The target was a bacterial RelE/StbE family addiction module toxin.

Target sequence: MNYRVLVADEAISDIFGLVQYIHTELCNPDAAEKLYHNLNREVKNMGDFPLKFADSGIKYRGYLIHKKVYEFYLIFYIINSEKQEVYVLRIIKDLMNWRKILNGTKVYYFSSYNQ

Starting antibody Fv, with heavy (HC) and light (LC) chains each numbered sequentially: VH: EVQLVESGGGLVQPGGSLRLSCAASGFDFMAKEMNWVRQAPGKGLEWVGEIQNKFFDYTTHYAESVKGRFTISRDDSKNSLYLQMNSLKTEDTAVYYCARIRKMTLSNETGKPENVPWGQGTTVTVSS VL: DIVMTQTPLSLSVTPGQPASISCKSSQSLLHDEDINLLNWVLQKPGQSPQRLIYEASNRFSGVPDRFSGSGSGTDFTLKISRVEAEDVGVYYCMQTLSLVTFGQGTKLEIK

A model of the two together, with the target as the first chain:
């Protein structure tokens, strides 16, 4: 099967912020709902083949931060191969200064899908 | 400023119902899981239950002592957490706190974590 | 259910002297052989609870460095190197590995 996916509070806030912007500032609730659904699915599927995506050149606690491109967004995550876990850190528009954002990061707190 | 403010406590007879509220401000409430914790007079702290954020489908968990009688809900548009208490017993007499309890992190000494203070609590008295 | 047992339940300390509080869990709190999901909480008289320590040994912002946590697995300790008058209150350990449970509390008083 695949890696267990854990998601940082910051990544969740990133998703809600992106979705809220489209819904309210761009006045497009249908696109906002579609983006939310698609990002949730992409994050859930981050456990599938997590090693195939590019690195960012930045580390968090000794883990190389990987980046996955999804439309106009970058999904940043780290991998613990021993535990078979993927930790999603941030989801950032590709036009933003993500290097500054990632290098300014303090502590991440994670939750997992638990149905 | 980061705040949690509980309200809705009061005096109620056994078998009655009461709804508590918790107003959150100063942090991204909709991205956070939230908890209820209570403290009976002269006793220790007891976890009541939790509710996850929308991303995790608002999943709830309860302590066995309240399961089936209490329901946790939230309204993200109002930054509000709720506790619906039904079939109240004298043992439910307590101060009720809403709280943010983090369950998991990587061990990370870089930068100190956000510390969301507990609310002041709201008192529920179940007495005939 | 994970049971948390604190000792002592009451502690009276001369100002400036150290204090030590023990917490034992009925099962290991070591998550994935890495992180102990054990917290320490202080409730000062007439106040709401406040968090002191997360992941067994890490202090929250604003917590004085005279507080230190240690331990792993099932055995944990909170130490106060030099007790001050403002440290009075009830100290709880709290596990977050499987749902949430608290220890019984340890009341700290000044002699």
């Amino acid at each position: 099967m695949n890696y267990r996916v854990l998601v940082a509070d910051e990544a969740i806030s990133d998703i809600f912020g992106l979705v809220q912007y489209i819904h309210t500032e761009l006045c497009n609730p249908d696109a906002a709902e579609k983006l939310y659904h698609n990002l949730n699915r992409e994050v859930k599927n981050m456990g599938d083949f997590p090693l195939k995506f590019a690195d960012s050149g930045i580390k968090y606690r000794g883990y190389l931060i990987h980046k996955k491109v999804y439309e106009f967004y970058l999904i940043f995550y780290i991998i613990n191969s021993e535990k078979q876990e993927v930790y999603v850190l941030r989801i950032i528009k590709d036009l933003m200064n993500w290097r500054k954002i990632l290098n300014g990061t303090k502590v991440y707190y994670f939750s997992s899908y638990n149905q | 400023e980061v705040q949690l403010v509980e309200s809705g406590g009061g005096l109620v007879q056994p078998g009655g119902s009461l709804r508590l509220s918790c107003a959150a401000s100063g942090f991204d409430f909709m991205a956070k899981e939230m908890n209820w914790v209570r403290q009976a007079p002269g006793k220790g702290l007891e976890w009541v239950g939790e509710i996850q954020n929308k991303f995790f489908d608002y999943t709830t968990h309860y302590a066995e002592s309240v399961k089936g009688r209490f329901t946790i809900s939230r309204d993200d548009s109002k930054n509000s957490l709720y506790l619906q208490m039904n079939s109240l017993k004298t043992e439910d007499t307590a101060v009720y706190y809403c709280a943010r309890i983090r369950k998991m992190t990587l061990s990370n000494e870089t930068g100190k974590p956000e510390n969301v203070p507990w609310g002041q609590g709201t008192t529920v008295t179940v007495s005939s | 259910d994970i049971v948390m047992t604190q000792t002592p339940l009451s502690l009276s300390v001369t100002p400036g002297q150290p204090a030590s509080i023990s917490c034992k869990s009925s099962q290991s709190l070591l998550h994935d052989e890495d992180i102990n999901l054990l917290n320490w909480v202080l409730q000062k008289p007439g106040q709401s609870p406040q968090r002191l320590i997360y992941e067994a040994s890490n202090r929250f912002s604003g917590v004085p460095d005279r507080f230190s946590g240690s331990g792993s697995g099932t055995d944990f300790t909170l130490k106060i190197s030099r007790v001050e008058a403002e440290d009075v209150g009830v100290y709880y350990c709290m596990q977050t590995l499987s749902l949430v449970t608290f220890g019984q509390g340890t009341k700290l008083e000044i002699k």

All structures and binding outcomes here were predicted by computation, and none was measured experimentally.

The first mutant combined HC F55R and LC D34E. HC F55 had nestled among target V7, I12, I15, N40, V43 and Y113, while LC D34 formed a salt bridge with target K83. Predicted binding with the pair worsened sharply. No reliable pose emerged. Placing a charge in a largely nonpolar pocket was a plausible cause, although neither substitution was tested alone.

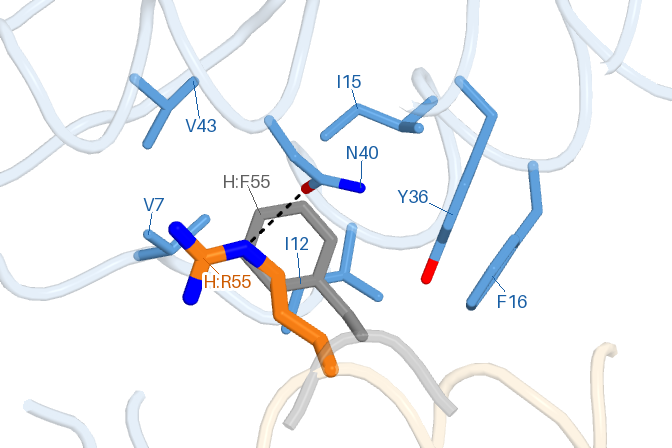
HC F55R beside target V7, I12, I15 and V43, with the old side chain gray, the new one orange and target residues blue. Here and below, any dashes link polar atoms that lie close in one sampled model; the text follows the consensus of the predictions, so the two can differ.

A single change was then made to the starting binder: HC T105M. The threonine had touched target Y109 and hydrogen-bonded to the Y108 backbone. The predicted outcome was a large improvement, and this mutant became the running best. Methionine kept the Y109 contact but gave up the hydrogen bond. The pose shifted, adding a backbone hydrogen bond between HC K103 and target F110 and bringing HC M104 against target Y87, so the benefit may have come from reseating the loop.

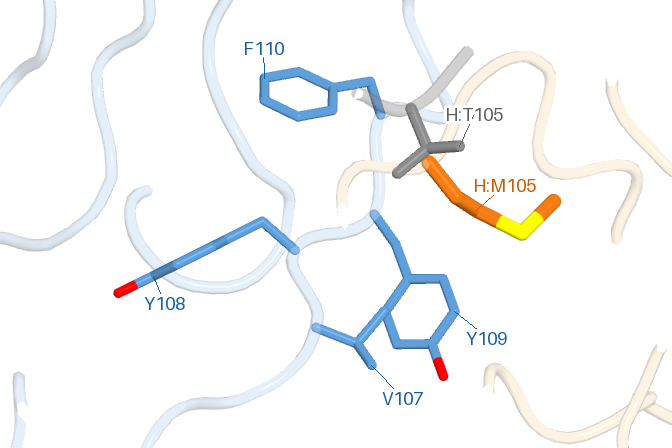
HC T105M near target V107, Y108, Y109 and F110.

HC N53F was paired with LC D32N. HC N53 had touched target I12, and LC D32 lay against target K83, near the like-charged E85. In silico, affinity declined steeply relative to the running best. The phenylalanine reached target I12 and S111, and the new asparagine hydrogen-bonded to target N80 and Y87, but HC A31 lost target S13 and F16. Disturbed packing along that helix may have outweighed the gains, with neither substitution separately to blame.

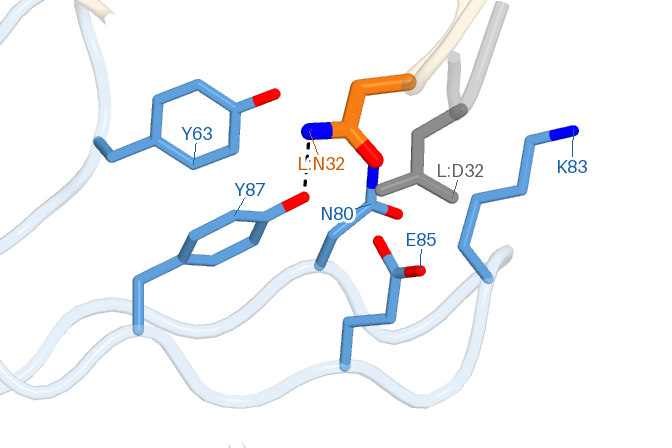
LC D32N near target N80, K83, E85 and Y87, with the old binder laid onto the new pose.

HC N108L replaced an asparagine that had contacted target Y60 and K106 and bonded to both through its backbone. Scoring suggested much poorer binding. Leucine spread across target Y60, Y63, I78 and Y108, but the hydrogen bond to Y60 disappeared, as did that between HC K103 and target F110. Added nonpolar contact apparently could not replace these backbone bonds.

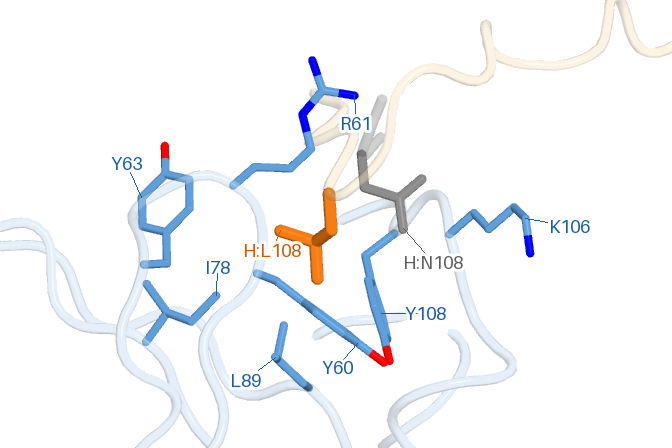
HC N108L among target Y60, Y63, I78, K106 and Y108.

HC F55E and LC D32K altered the ring held by target V7, I12, I15 and V43 and the aspartate beside target K83 and E85. In simulations of the complex, this mutant bound far less favorably than the running best. It could not be placed with confidence. Charges of both signs at HC 55 had now accompanied large losses, suggesting a need for a nonpolar side chain, though each came with a second substitution.

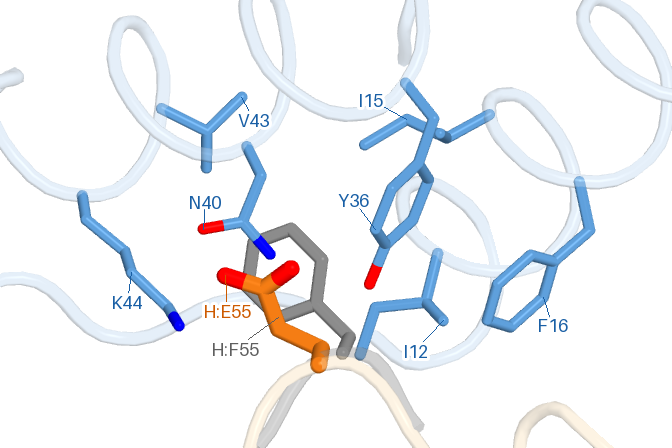
HC F55E near target I12, I15, N40 and V43, with the mutant laid onto the earlier design's pose.

HC L106I came with LC D32A. The leucine had rested on target R61, Y87 and F110, its backbone bonded to Y60 and Y108, while the aspartate adjoined target K83 and E85. Predicted binding with these substitutions held, and the running best was retained. Isoleucine preserved the leucine's contacts and added packing against Y60, whereas alanine only grazed target N80 and K83. The light-chain carboxylate therefore seemed dispensable in this setting.

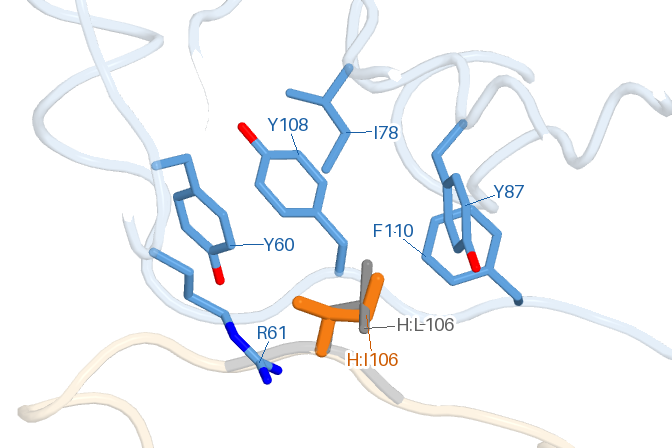
HC L106I among target Y60, R61, Y87 and F110.

Another change was made to the binder: HC F56Y, adding a hydroxyl to a ring that had touched target V7, I12 and S112. The computed outcome was essentially no change, and the mutant was set aside. Tyrosine met target I12 and Y113. HC Q52 gained a hydrogen bond to target S111, while HC D57 lost its salt bridge with target K44, and such exchanges perhaps canceled out.

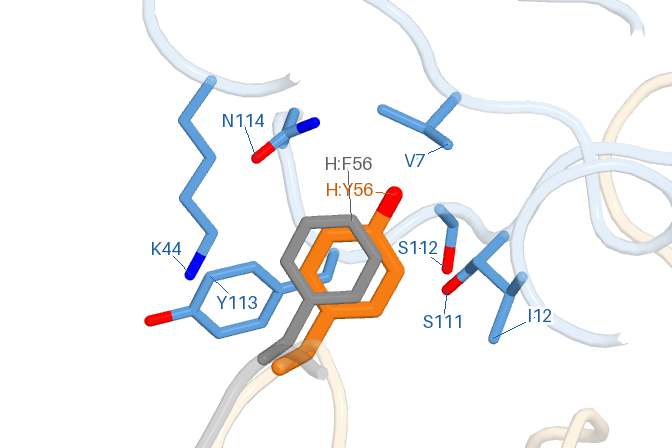
HC F56Y beside target V7, I12, S112 and Y113.

HC I101Y and HC N108M replaced an isoleucine that had only brushed target S111 and the asparagine bonded to target Y60 and K106. In silico, affinity fell far below that of the running best. In a shifted pose, tyrosine found no lasting partner, and methionine lay against target Y63, I78 and Y87 without either backbone bond. This echoed HC N108L, although the tyrosine may have shared responsibility.

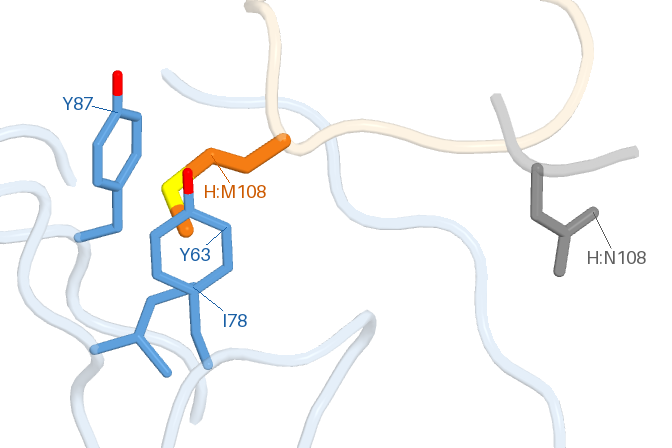
HC N108M near target Y63, I78 and Y87, with the old binder laid onto the new pose.

HC L106I was next tried alone, at the leucine seated on target R61, Y87 and F110. Scoring suggested about the same binding, and the substitution was not carried forward. Isoleucine kept both backbone hydrogen bonds and contacted target Y60, Y108 and F110. The site appeared to tolerate different branching in a nonpolar side chain of equal size.

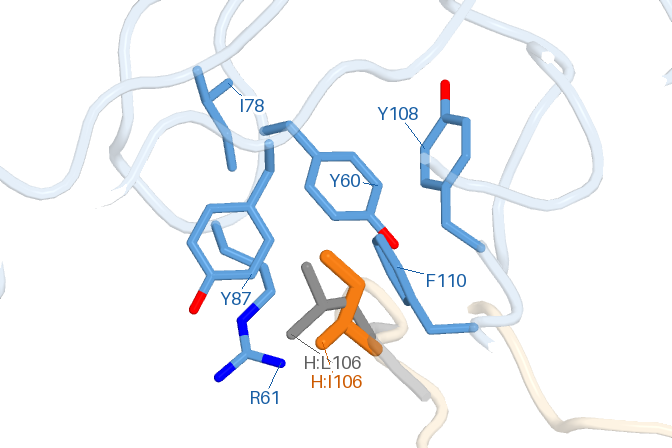
HC L106I beside target Y60, Y87, Y108 and F110.

HC F56R and HC L106E put charges in place of the ring on target V7, I12 and S112 and the leucine on target R61, Y87 and F110. In simulations, the mutant bound much less favorably than the running best. It adopted a different pose, in which arginine formed a salt bridge with target D9 but glutamate made no stable contact. Losing the leucine's anchorage was probably costly, though the two effects could not be separated.

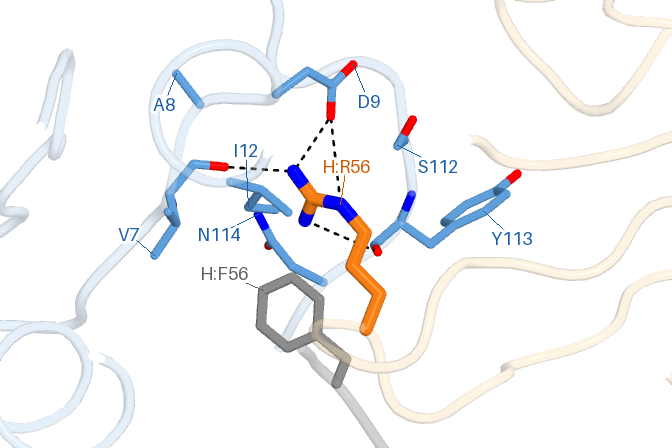
HC F56R near target V7, D9, I12 and Y113.

HC K54F replaced a lysine that had lain along target F16 and Y36, its backbone bonded to Y36. Predicted binding with this substitution worsened greatly. Phenylalanine touched target I12 and Y36 but lost F16 and the hydrogen bond, and HC F56 lost its own contact with I12. The rigid ring may have displaced its neighbors where the flexible lysine had fitted.

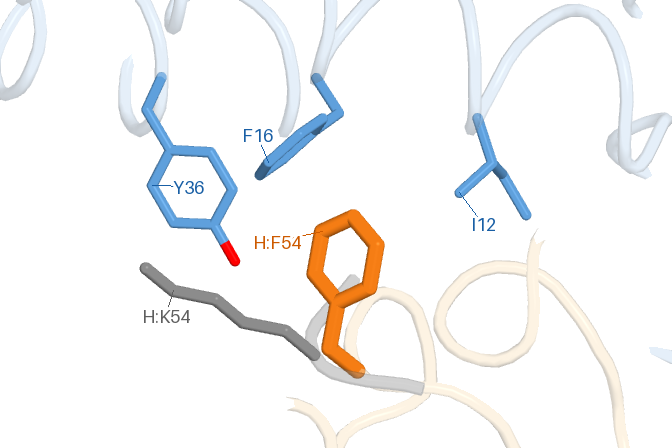
HC K54F beside target I12, F16 and Y36.

The next change was HC F56D, removing the ring that had contacted target V7, I12 and S112. The modelled outcome for binding was a decline. Aspartate hydrogen-bonded to target S112 but left V7 and I12. Since tyrosine had been tolerated, the likely cost was the loss of a ring against this nonpolar patch.

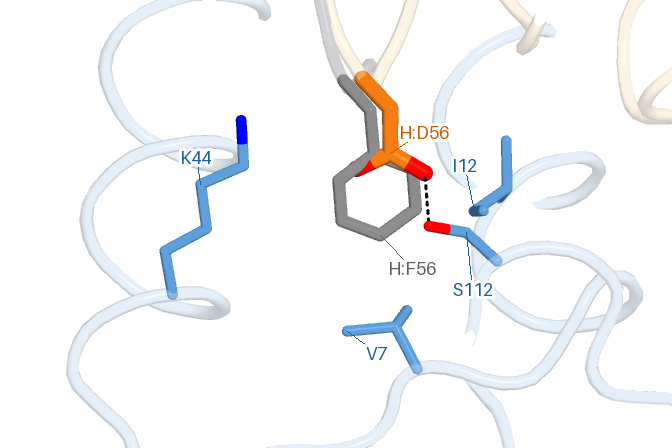
HC F56D near target V7, I12, K44 and S112.

HC M30R was combined with HC F56Y. The methionine had leaned on target F16, and the phenylalanine on target V7, I12 and S112. In silico, affinity improved over the running best, and both substitutions were carried forward. Arginine stayed on F16 and tyrosine on I12, while HC E33, E50 and Q52 gained hydrogen bonds in the target's S111–S112 loop. Because HC F56Y alone had been neutral, arginine appeared to contribute, at least alongside tyrosine, but its own contact did not explain how.

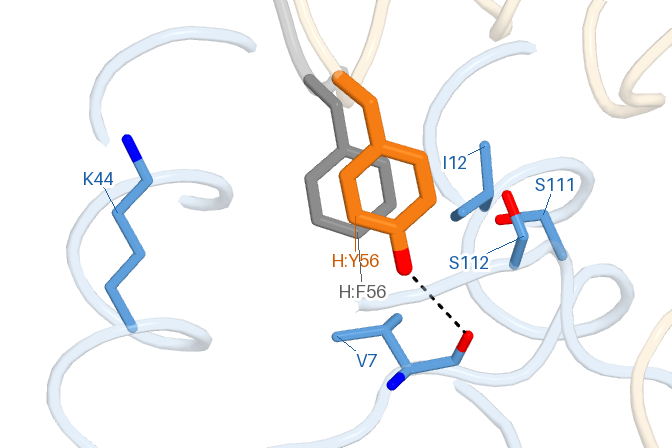
HC F56Y among target V7, I12, S111 and S112.

HC L106V shortened the leucine that still rested on target R61, Y87 and F110. Scoring suggested poorer binding than that of the new running best. Valine kept both backbone bonds but no longer reached Y87, and HC S107 lost its hydrogen bond to target Y60. Isoleucine had once lost Y87 without penalty while finding other partners, so valine was probably too small to fill the site.

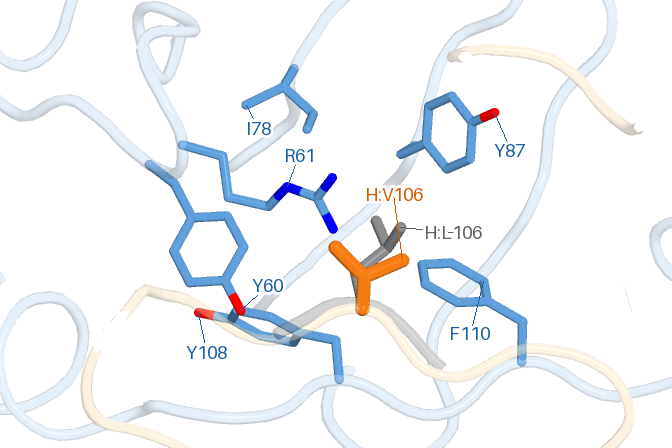
HC L106V beside target Y60, R61, Y87 and F110.

The best design overall carried HC M30R, F56Y and T105M with an unchanged LC. It was predicted to bind far better than the starting antibody, through a confidently modelled interface.

Its sequence was: VH: EVQLVESGGGLVQPGGSLRLSCAASGFDFRAKEMNWVRQAPGKGLEWVGEIQNKFYDYTTHYAESVKGRFTISRDDSKNSLYLQMNSLKTEDTAVYYCARIRKMMLSNETGKPENVPWGQGTTVTVSS VL: DIVMTQTPLSLSVTPGQPASISCKSSQSLLHDEDINLLNWVLQKPGQSPQRLIYEASNRFSGVPDRFSGSGSGTDFTLKISRVEAEDVGVYYCMQTLSLVTFGQGTKLEIK

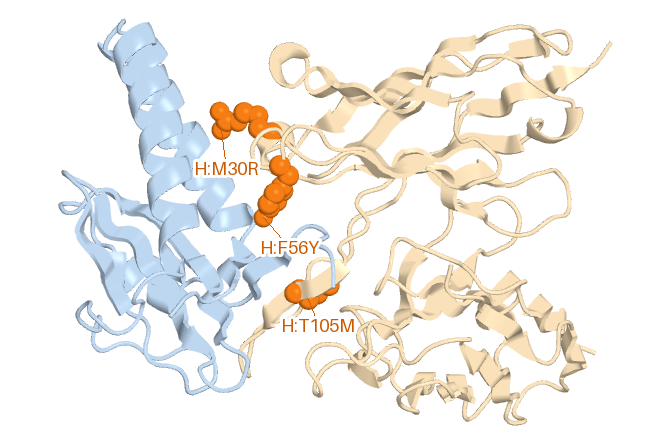
The whole final complex, with the target pale blue, the binder pale orange and the side chains at HC M30R, F56Y and T105M as orange spheres.

The predictions favored a binder that held two parts of the target, chiefly through its heavy chain. Against the target's helices, they favored phenylalanine at HC 55 in the pocket around I12, I15 and V43, an aromatic ring at HC 56 on I12, and lysine over phenylalanine at HC 54. Arginine at HC 30, lying on target F16, was favored in company with HC Y56.

Along the target's V107–F110 strand, they favored a loop secured by backbone hydrogen bonds, with methionine at HC 105, leucine or isoleucine at HC 106, and asparagine at HC 108. They disfavored valine at HC 106, aspartate at HC 56 and nonpolar replacements at HC 108. Charges at HC 55 or HC 106 also seemed best avoided, though that evidence came only from double mutants. New side-chain contacts were no guarantee of better predicted binding when established packing and backbone bonds were lost in exchange.